# Tuning a nanobody against a DinB-like protein

The target is a DinB-like domain-containing protein from an unclassified Marinomonas.

Target sequence, possibly one domain of the protein: MLPIIKGNLESLKQAKEVVERLSDAAYTHVHQPYMQSSIGQHLRHIIDNYFALIQGLEKGHIDYNWRRRGAPVEHSRNTALAEIDELYQWLINLNESDIEQKLSLVSEVCLAETQSDFATSNLHRELIFVASHSIHHIAIISMNMRLQDIEVPAHFGLAPATATFLRQQDN

Starting nanobody, numbered sequentially rather than by an antibody scheme: EVQLVESGGGLVQAGGSLRLSCAASGSISSSDAVGWYRQAPGKQRVVVASILYSGYLYYSNSVKGRFTISRDNAKNTVYLQMNSLKPEDTAVYYCWLLDDDLDEYWGQGTQVTVSS

This is the structural model for those sequences.
Amino acid sequence: MLPIIKGNLESLKQAKEVVERLSDAAYTHVHQPYMQSSIGQHLRHIIDNYFALIQGLEKGHIDYNWRRRGAPVEHSRNTALAEIDELYQWLINLNESDIEQKLSLVSEVCLAETQSDFATSNLHRELIFVASHSIHHIAIISMNMRLQDIEVPAHFGLAPATATFLRQQDN
Amino acid sequence: EVQLVESGGGLVQAGGSLRLSCAASGSISSSDAVGWYRQAPGKQRVVVASILYSGYLYYSNSVKGRFTISRDNAKNTVYLQMNSLKPEDTAVYYCWLLDDDLDEYWGQGTQVTVSS
């Protein structure tokens, strides 16, 4: 298994572990005023980025602006688990030629106004980005879980480099 | 460690059927992903069918409607029922398992040959 594929599967495994630890109520809870989004909304965003890659590989173009806001995955844990499994299968099916495939992408890049920009990339580079961005969302999810008094595993939301640093300190 | 042993391969005429079995030496957890891959001569190993963690079923487009994957956890066995076989299905078929730690396990493979 290529390291980039394993790293993306590891990120999705944390998303799966989140879903498995929650009740339906906790999954949809918005813990105001500290949180503005539910855990389900963060899970949907993680999953949407991977679906953008799937469509991008098929079409030669990734649209990161595509968002399924309000989709069943935001409030159905069973839907989230099924969609994560679909992403697992897609990642496992990728070969080296798929990974190196050139792609264009579009994303919003401004905070003060709606402005998108375009870039050229390949699937390998975008898998690095999406795995890293997923870790960001898992870190936010972990804070939401703690606010709800739900136990969070110590490894949740750690970047690969941080996990390496912590292992080296134990030696 | 899990060891996977395939059986049920062989020579069959086009339009025929075969059932592949994969026996695991250790227990297969209901949370493990299981599947079948195949490799034709000079080609890459590709997925044929899988059962993932949530029970999600996957079939490649080339086998949809002809092949059925199943598992019997009590027997630690994974099956592939192959119907309406075509010469293009000729390959070495490999049993595959992905455990909860994302470790892959592969069988040694069983040859399936479909004659015209």

Every structure and every verdict on binding here is a computed prediction, and none has been measured.

## The CDR loops and the target's helices

Problem: With the starting nanobody as the reference, what happens when Y53W and Y56D in CDR2 are combined with D100G and D101N in CDR3?

Solution: The candidate underperforms in silico. Tyr56 rests against the target's Asp85 and Glu86, whereas Asp56 makes no lasting contact, plausibly repelled by those acids. Gly100 keeps a backbone hydrogen bond to target Lys13 but gives up the salt bridge to Lys16. Trp53 still reaches target Asp85 and Tyr88, and Asn101 loses only a faint touch. The blame cannot be assigned to any one substitution.

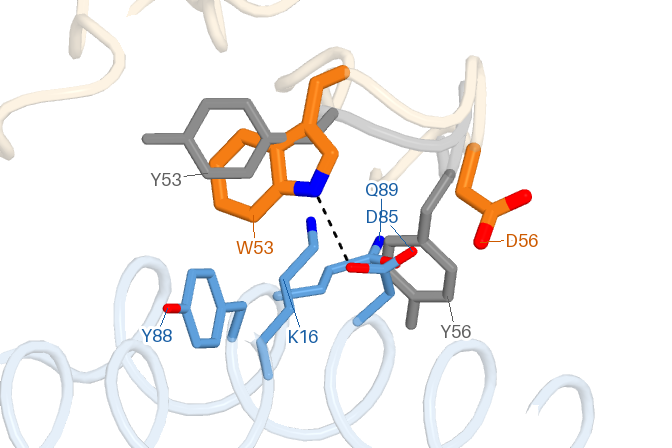
Y53W and Y56D near target Lys16, Asp85, Tyr88 and Gln89, with the old binder laid onto the new pose, old side chains gray, new ones orange and target residues blue. These views use one predicted model apiece and draw its polar contacts as dashes; the description keeps to bonds found in a majority of the models.

Problem: How does S50E, in CDR2, fare on its own?

Solution: It underperforms badly in silico. Ser50 hydrogen-bonds to target Gln89, but with Glu50 the nanobody has no reliable predicted placement. A longer, charged side chain may be hard to accommodate beside this neutral stretch of helix.

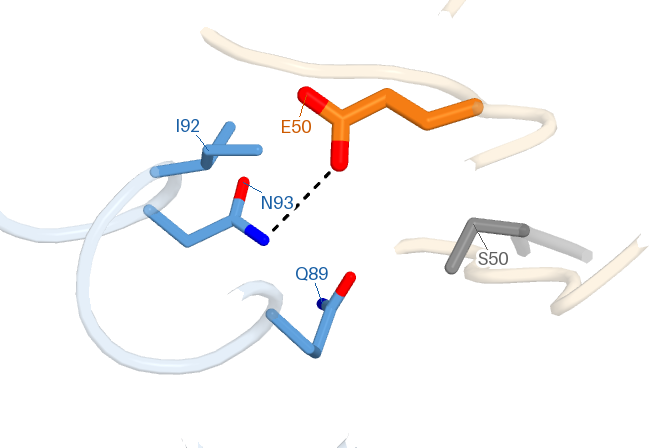
S50E with target Gln89, Ile92 and Asn93.

Problem: What does S30N do in CDR1?

Solution: This candidate outperforms the reference by a wide margin in silico and replaces it. Neither Ser30 nor Asn30 holds a contact with the target, so the effect is presumably indirect, perhaps through loop shape. Nearby Asp32 gains a salt bridge to target Lys13 and a hydrogen bond to Tyr88, a ring that the binder's Leu52 now also meets. Meanwhile, the binder's Tyr53 lets go of the target.

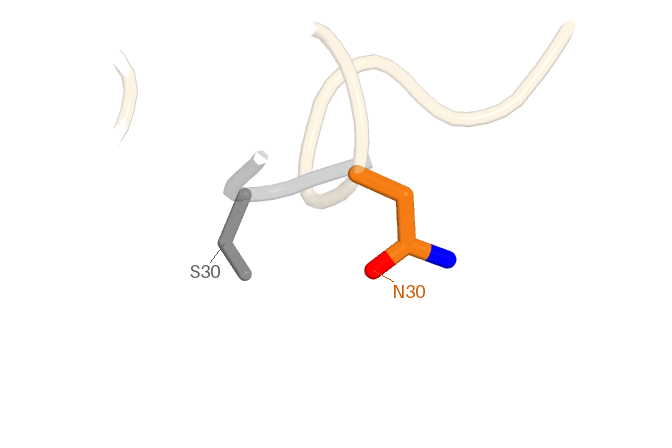
S30N, with the old binder laid onto the new pose and no target residue near enough to draw.

Problem: What comes of changing all three CDRs with D32W, S50H, W96S and L102K?

Solution: The result underperforms severely in silico. No dependable pose emerges, so only the old contacts offer clues. Asp32's links to target Lys13 and Tyr88, Ser50's bond to Gln89 and Trp96's contact with Ile92 are all at stake. Leu102 lies against target Lys6, Leu9, Glu10 and Lys13, where another lysine could meet repulsion.

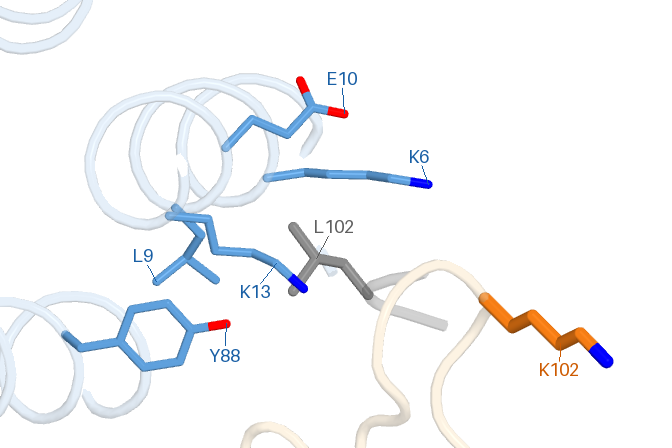
L102K laid onto the earlier pose, beside target Lys6, Leu9, Glu10, Lys13 and Tyr88.

## CDR2 and the surface around Asp85

Problem: How do Y53L, Y56R and L57I in CDR2 work together with D100P in CDR3?

Solution: They outperform the reference in silico, and all four carry forward. Arg56 retains the tyrosine's contacts with target Glu86 and Gln89 and forms a salt bridge to Asp85, a natural match for this acidic patch. Ile57 gains a backbone hydrogen bond to target Gln89 as Ser50 loses its own. Pro100 surrenders the backbone bond to target Lys13, and position 53 stays out of contact. The gain belongs to the group.

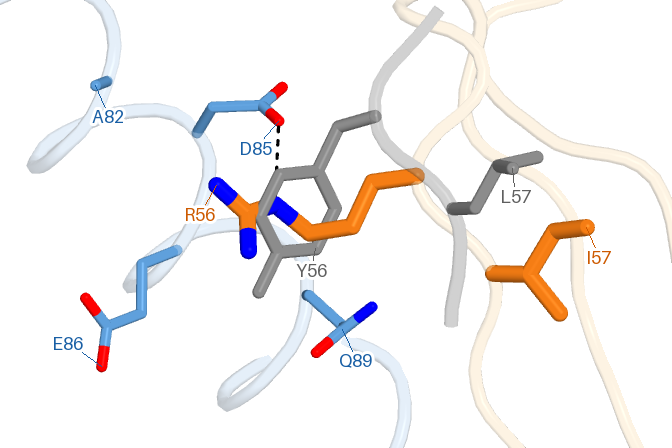
Y56R and L57I with target Ala82, Asp85, Glu86 and Gln89.

Problem: What follows from placing valines in CDR2 and CDR3, with S54V and L98V?

Solution: In silico, the pair underperforms. Val98 keeps leucine's contact with target Met1 and adds Ile92. Val54 still touches target Asp85 but lacks serine's hydroxyl for a hydrogen bond, and Arg56's salt bridge to that residue goes too. Leaving the carboxylate without these polar partners probably costs more than the added packing returns.

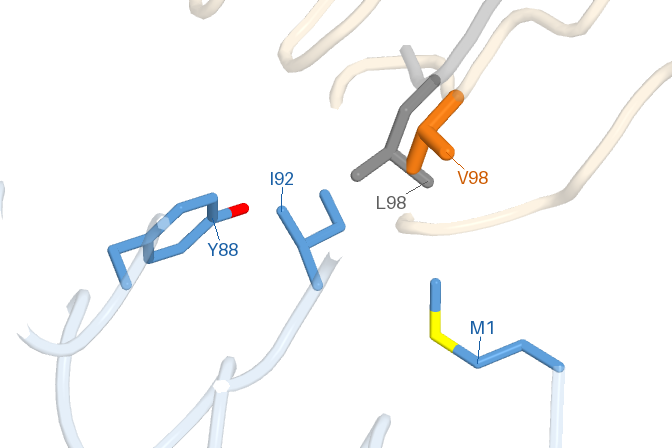
L98V with target Met1, Tyr88 and Ile92.

Problem: Where does I57L lead when joined by the CDR3 substitutions L98P, D103N and E104P?

Solution: The candidate heavily underperforms in silico, and its pose is uncertain. In the reference, Ile57 bonds to target Gln89, Asp103 pairs with Lys6, and Leu98 and Glu104 hold Met1. Asn103 removes the charge, while the prolines remove backbone hydrogen-bond donors and may distort CDR3.

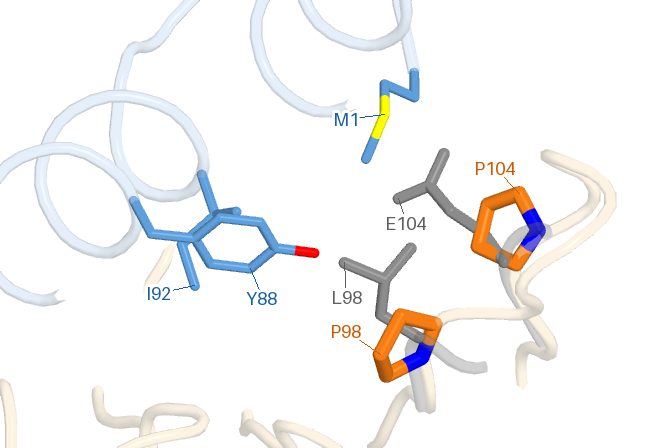
E104P and L98P laid onto the earlier pose, near target Met1, Tyr88 and Ile92.

Problem: What is the effect of R56A alone?

Solution: Alanine underperforms arginine in silico. It only grazes target Asp85 and Gln89, losing the salt bridge and the contact with Glu86, and Ile57's backbone bond disappears. New hydrogen bonds from Ser50 to target Gln89 and from framework Tyr37 to the Ile92 backbone evidently do not compensate. Arginine earns its place here, whether through reach, charge or both.

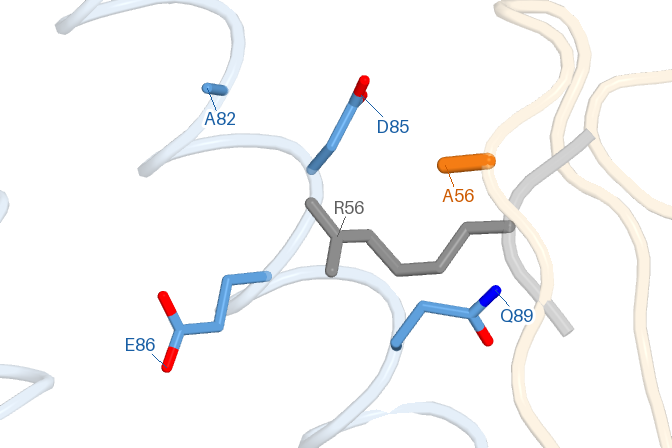
R56A with target Ala82, Asp85, Glu86 and Gln89.

## CDR3 beside Lys6

Problem: Does lengthening a CDR3 acid with D103E matter?

Solution: The candidate roughly ties with the reference in silico, so Asp103 stays. Both acids form a salt bridge with target Lys6, whose flexible side chain can probably absorb the difference in length.

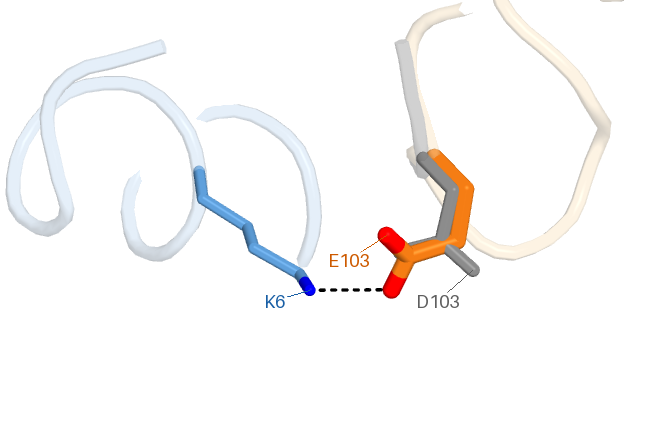
D103E with target Lys6.

## Around Gln89, Asn93 and Tyr88

Problem: How does the current reference respond to S50E paired with I57L?

Solution: The pair underperforms by a long way in silico. Glu50 hydrogen-bonds to target Asn93, which Ser50 only brushes. However, Leu57 loses the bond to target Gln89, Leu52 leaves Tyr88, and Arg56 parts from Asp85 and Gln89. Given its earlier result alone, glutamate is the stronger suspect, seemingly gaining a bond at its neighbors' expense.

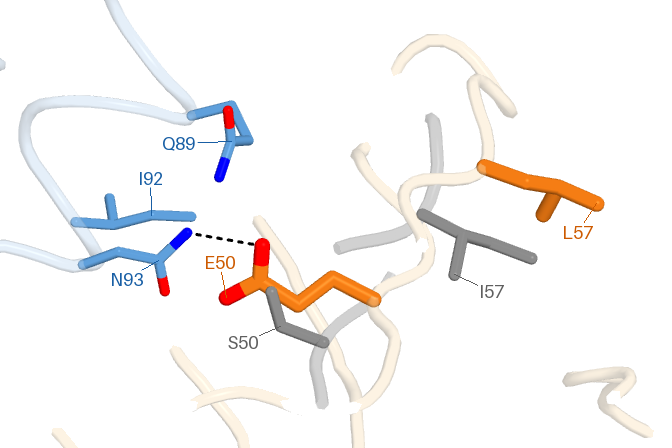
S50E and I57L with target Gln89, Ile92 and Asn93.

Problem: What happens when charges are redistributed through D32A, I57D, Y58R and E104V?

Solution: This set also underperforms sharply in silico. Ala32 abandons target Lys13 and Tyr88, Asp57 merely skims Gln89, and Val104 touches Met1 without glutamate's hydrogen bond. Arg58 preserves the tyrosine's contacts with target Gln89 and Asn93, but Arg56 loses its salt bridge. Removing Asp32 looks costly, although its share is not isolated.

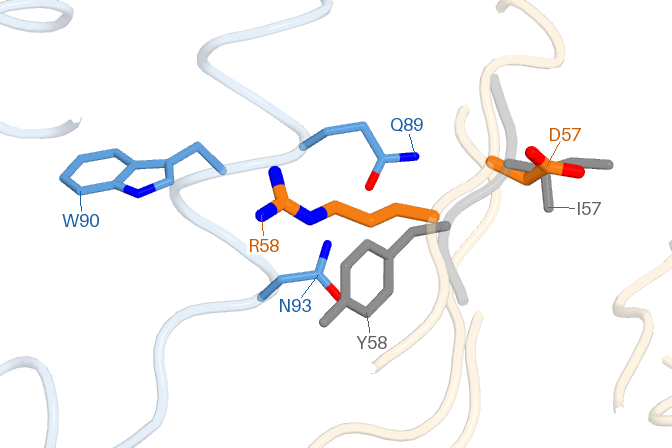
Y58R and I57D with target Gln89, Trp90 and Asn93.

Problem: How does the combination of D32Y, I57L, L98Y and P100V compare?

Solution: It greatly underperforms in silico, yielding no trustworthy pose. Tyr32 cannot reproduce aspartate's salt bridge to target Lys13, and Tyr98 may crowd the space where leucine meets Met1. Ile57's bond to target Gln89 is also at risk, while Pro100 has little contact to lose.

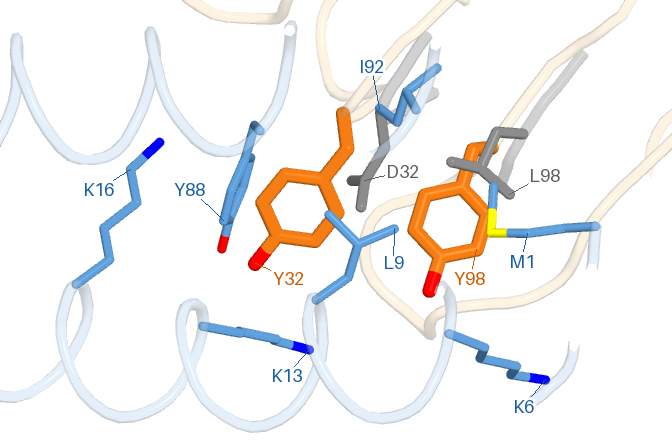
D32Y and L98Y with target Met1, Lys6, Leu9, Lys13, Lys16, Tyr88 and Ile92.

Problem: What about I57V and Y58W in CDR2, plus W96P and D101L in CDR3?

Solution: Together they underperform drastically in silico. Trp58 covers target Gln89 and Asn93 as tyrosine does, and Leu101 picks up Lys13. But Pro96 forfeits tryptophan's contact with target Ile92, Val57 loses the bond to Gln89, and Arg56's salt bridge breaks. Proline at the base of CDR3 might also disturb the fold.

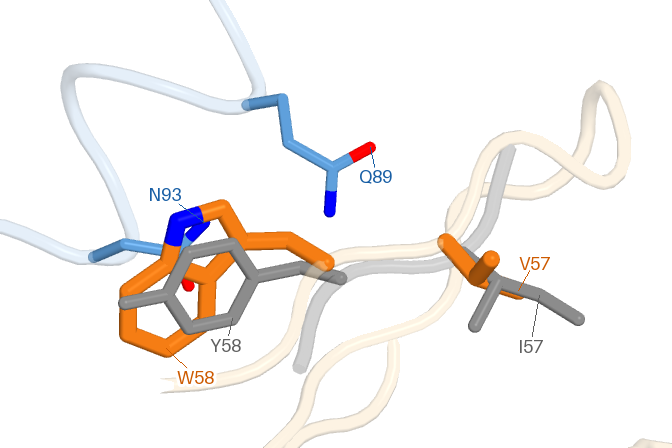
Y58W and I57V with target Gln89 and Asn93.

Problem: How do the smaller CDR2 residues introduced by R56G and Y58D fare?

Solution: They underperform by a large margin in silico. Gly56 gives up target Asp85 and Glu86 and scarcely reaches Gln89, while Asp58 trades the ring's packing for a hydrogen bond to Asn93. The surrounding bonds shift just as they do with R56A, so the steeper drop may reflect the missing ring or glycine's flexibility.

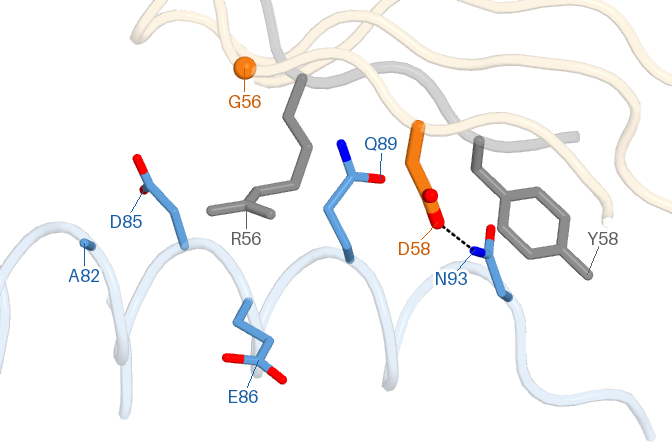
R56G and Y58D with target Ala82, Asp85, Glu86, Gln89 and Asn93.

Problem: What does a hydrophobic side chain do at position 50, as in S50L?

Solution: Leucine underperforms serine dramatically in silico. It makes no more than serine's glancing contact with target Ile92 and Asn93, while Leu52 loses Tyr88 and Gln89, and Arg56 loses its salt bridge. Bulk with no hydrogen-bonding ability appears to unsettle CDR2.

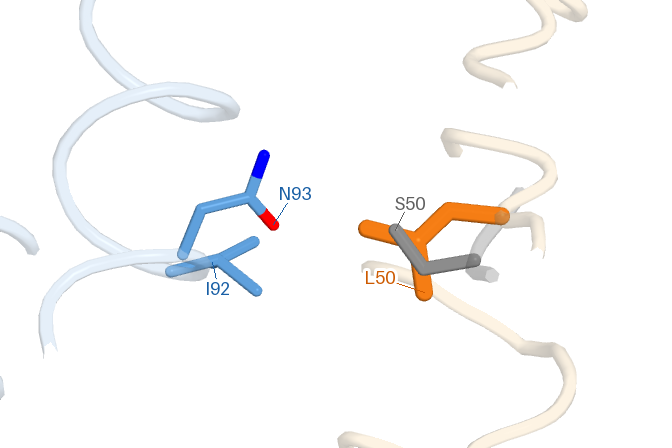
S50L with target Ile92 and Asn93.

Problem: What results from S54D in CDR2 with L98Y in CDR3?

Solution: The candidate underperforms steeply in silico and finds no convincing placement. Asp54 would face target Asp85 with a like charge where serine offers a hydrogen bond. Tyr98 may again be too large beside target Met1, and either change could be responsible.

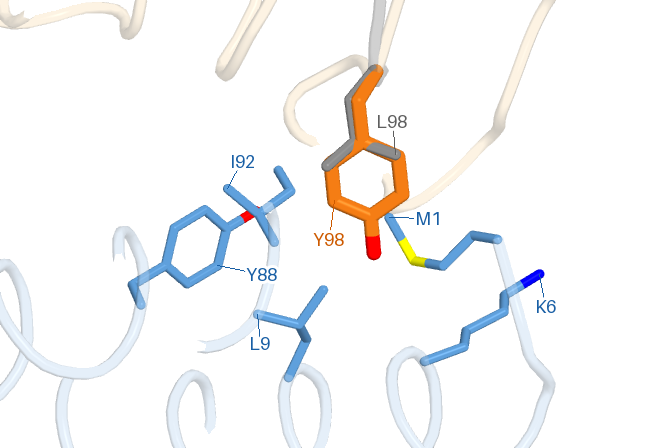
L98Y with target Met1, Lys6, Leu9, Tyr88 and Ile92.

Problem: How do S50N and L52I behave as a pair in CDR2?

Solution: The pair outperforms the reference in silico, and both are kept. Asn50 hydrogen-bonds to target Gln89 and Asn93, as a neutral amide that both donates and accepts is well suited to do. Ile52 stays against target Asp85 and Gln89 but releases Tyr88 and Ile92. Ile57's bond goes, and Arg56 exchanges its salt bridge for hydrogen bonds to target Gln89, so that bridge is apparently dispensable. The amide network is an appealing explanation, though neither substitution is tested alone.

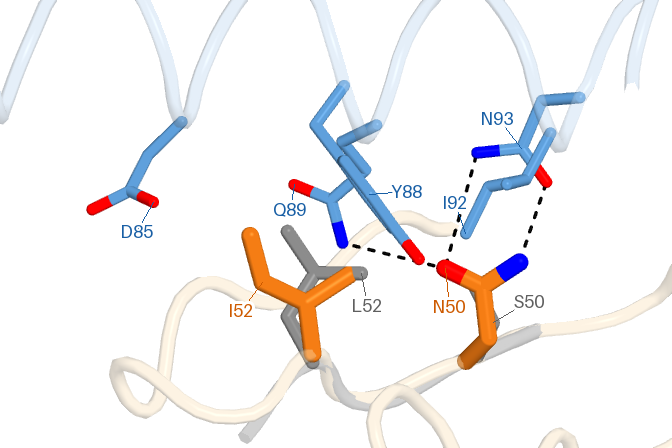
L52I and S50N with target Asp85, Tyr88, Gln89, Ile92 and Asn93.

## What this target wants from a binder

The best design carries S30N, S50N, L52I, Y53L, Y56R, L57I and D100P. It far outperforms the starting nanobody in silico, with a confidently predicted interface.

Its sequence is: EVQLVESGGGLVQAGGSLRLSCAASGSISNSDAVGWYRQAPGKQRVVVANIILSGRIYYSNSVKGRFTISRDNAKNTVYLQMNSLKPEDTAVYYCWLLDPDLDEYWGQGTQVTVSS

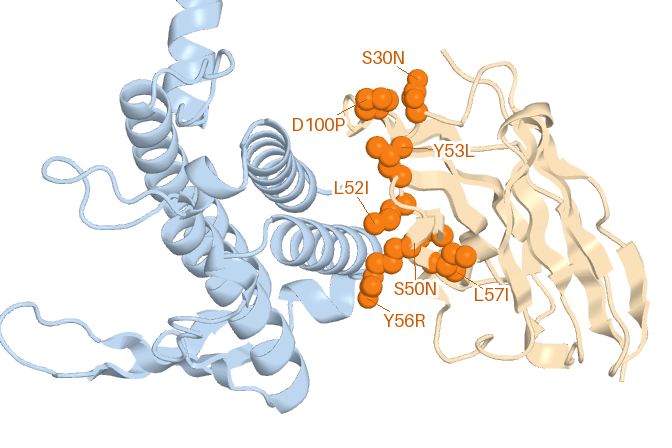
The whole final complex, with the target pale blue, the binder pale orange and side chains that differ from the start as orange spheres.

Along the target helix from Asp85 to Asn93, the predictions favor a CDR2 that mixes hydrogen bonding with packing. That means a compact, neutral, polar residue at binder position 50, an aliphatic one at 52, a hydroxyl at 54, a long arginine at 56 and a tyrosine ring at 58. Target Gln89 is the hub of these contacts.

Elsewhere, the models favor binder acids facing target lysines: Asp32 for Lys13, also reaching Tyr88, and either Asp or Glu at 103 for Lys6. The binder's Leu102 covers target Lys6, Leu9 and Lys13, while Leu98 and Glu104 hold Met1. Asn30 is worth keeping even though it makes no steady contact.

The clearest predicted liabilities are glutamate or leucine at binder position 50 and truncation of Arg56. Evidence from combined substitutions also argues against acids facing target Asp85 and Glu86, replacing Asp32, tyrosine at 98, and proline at 96, 98 or 104.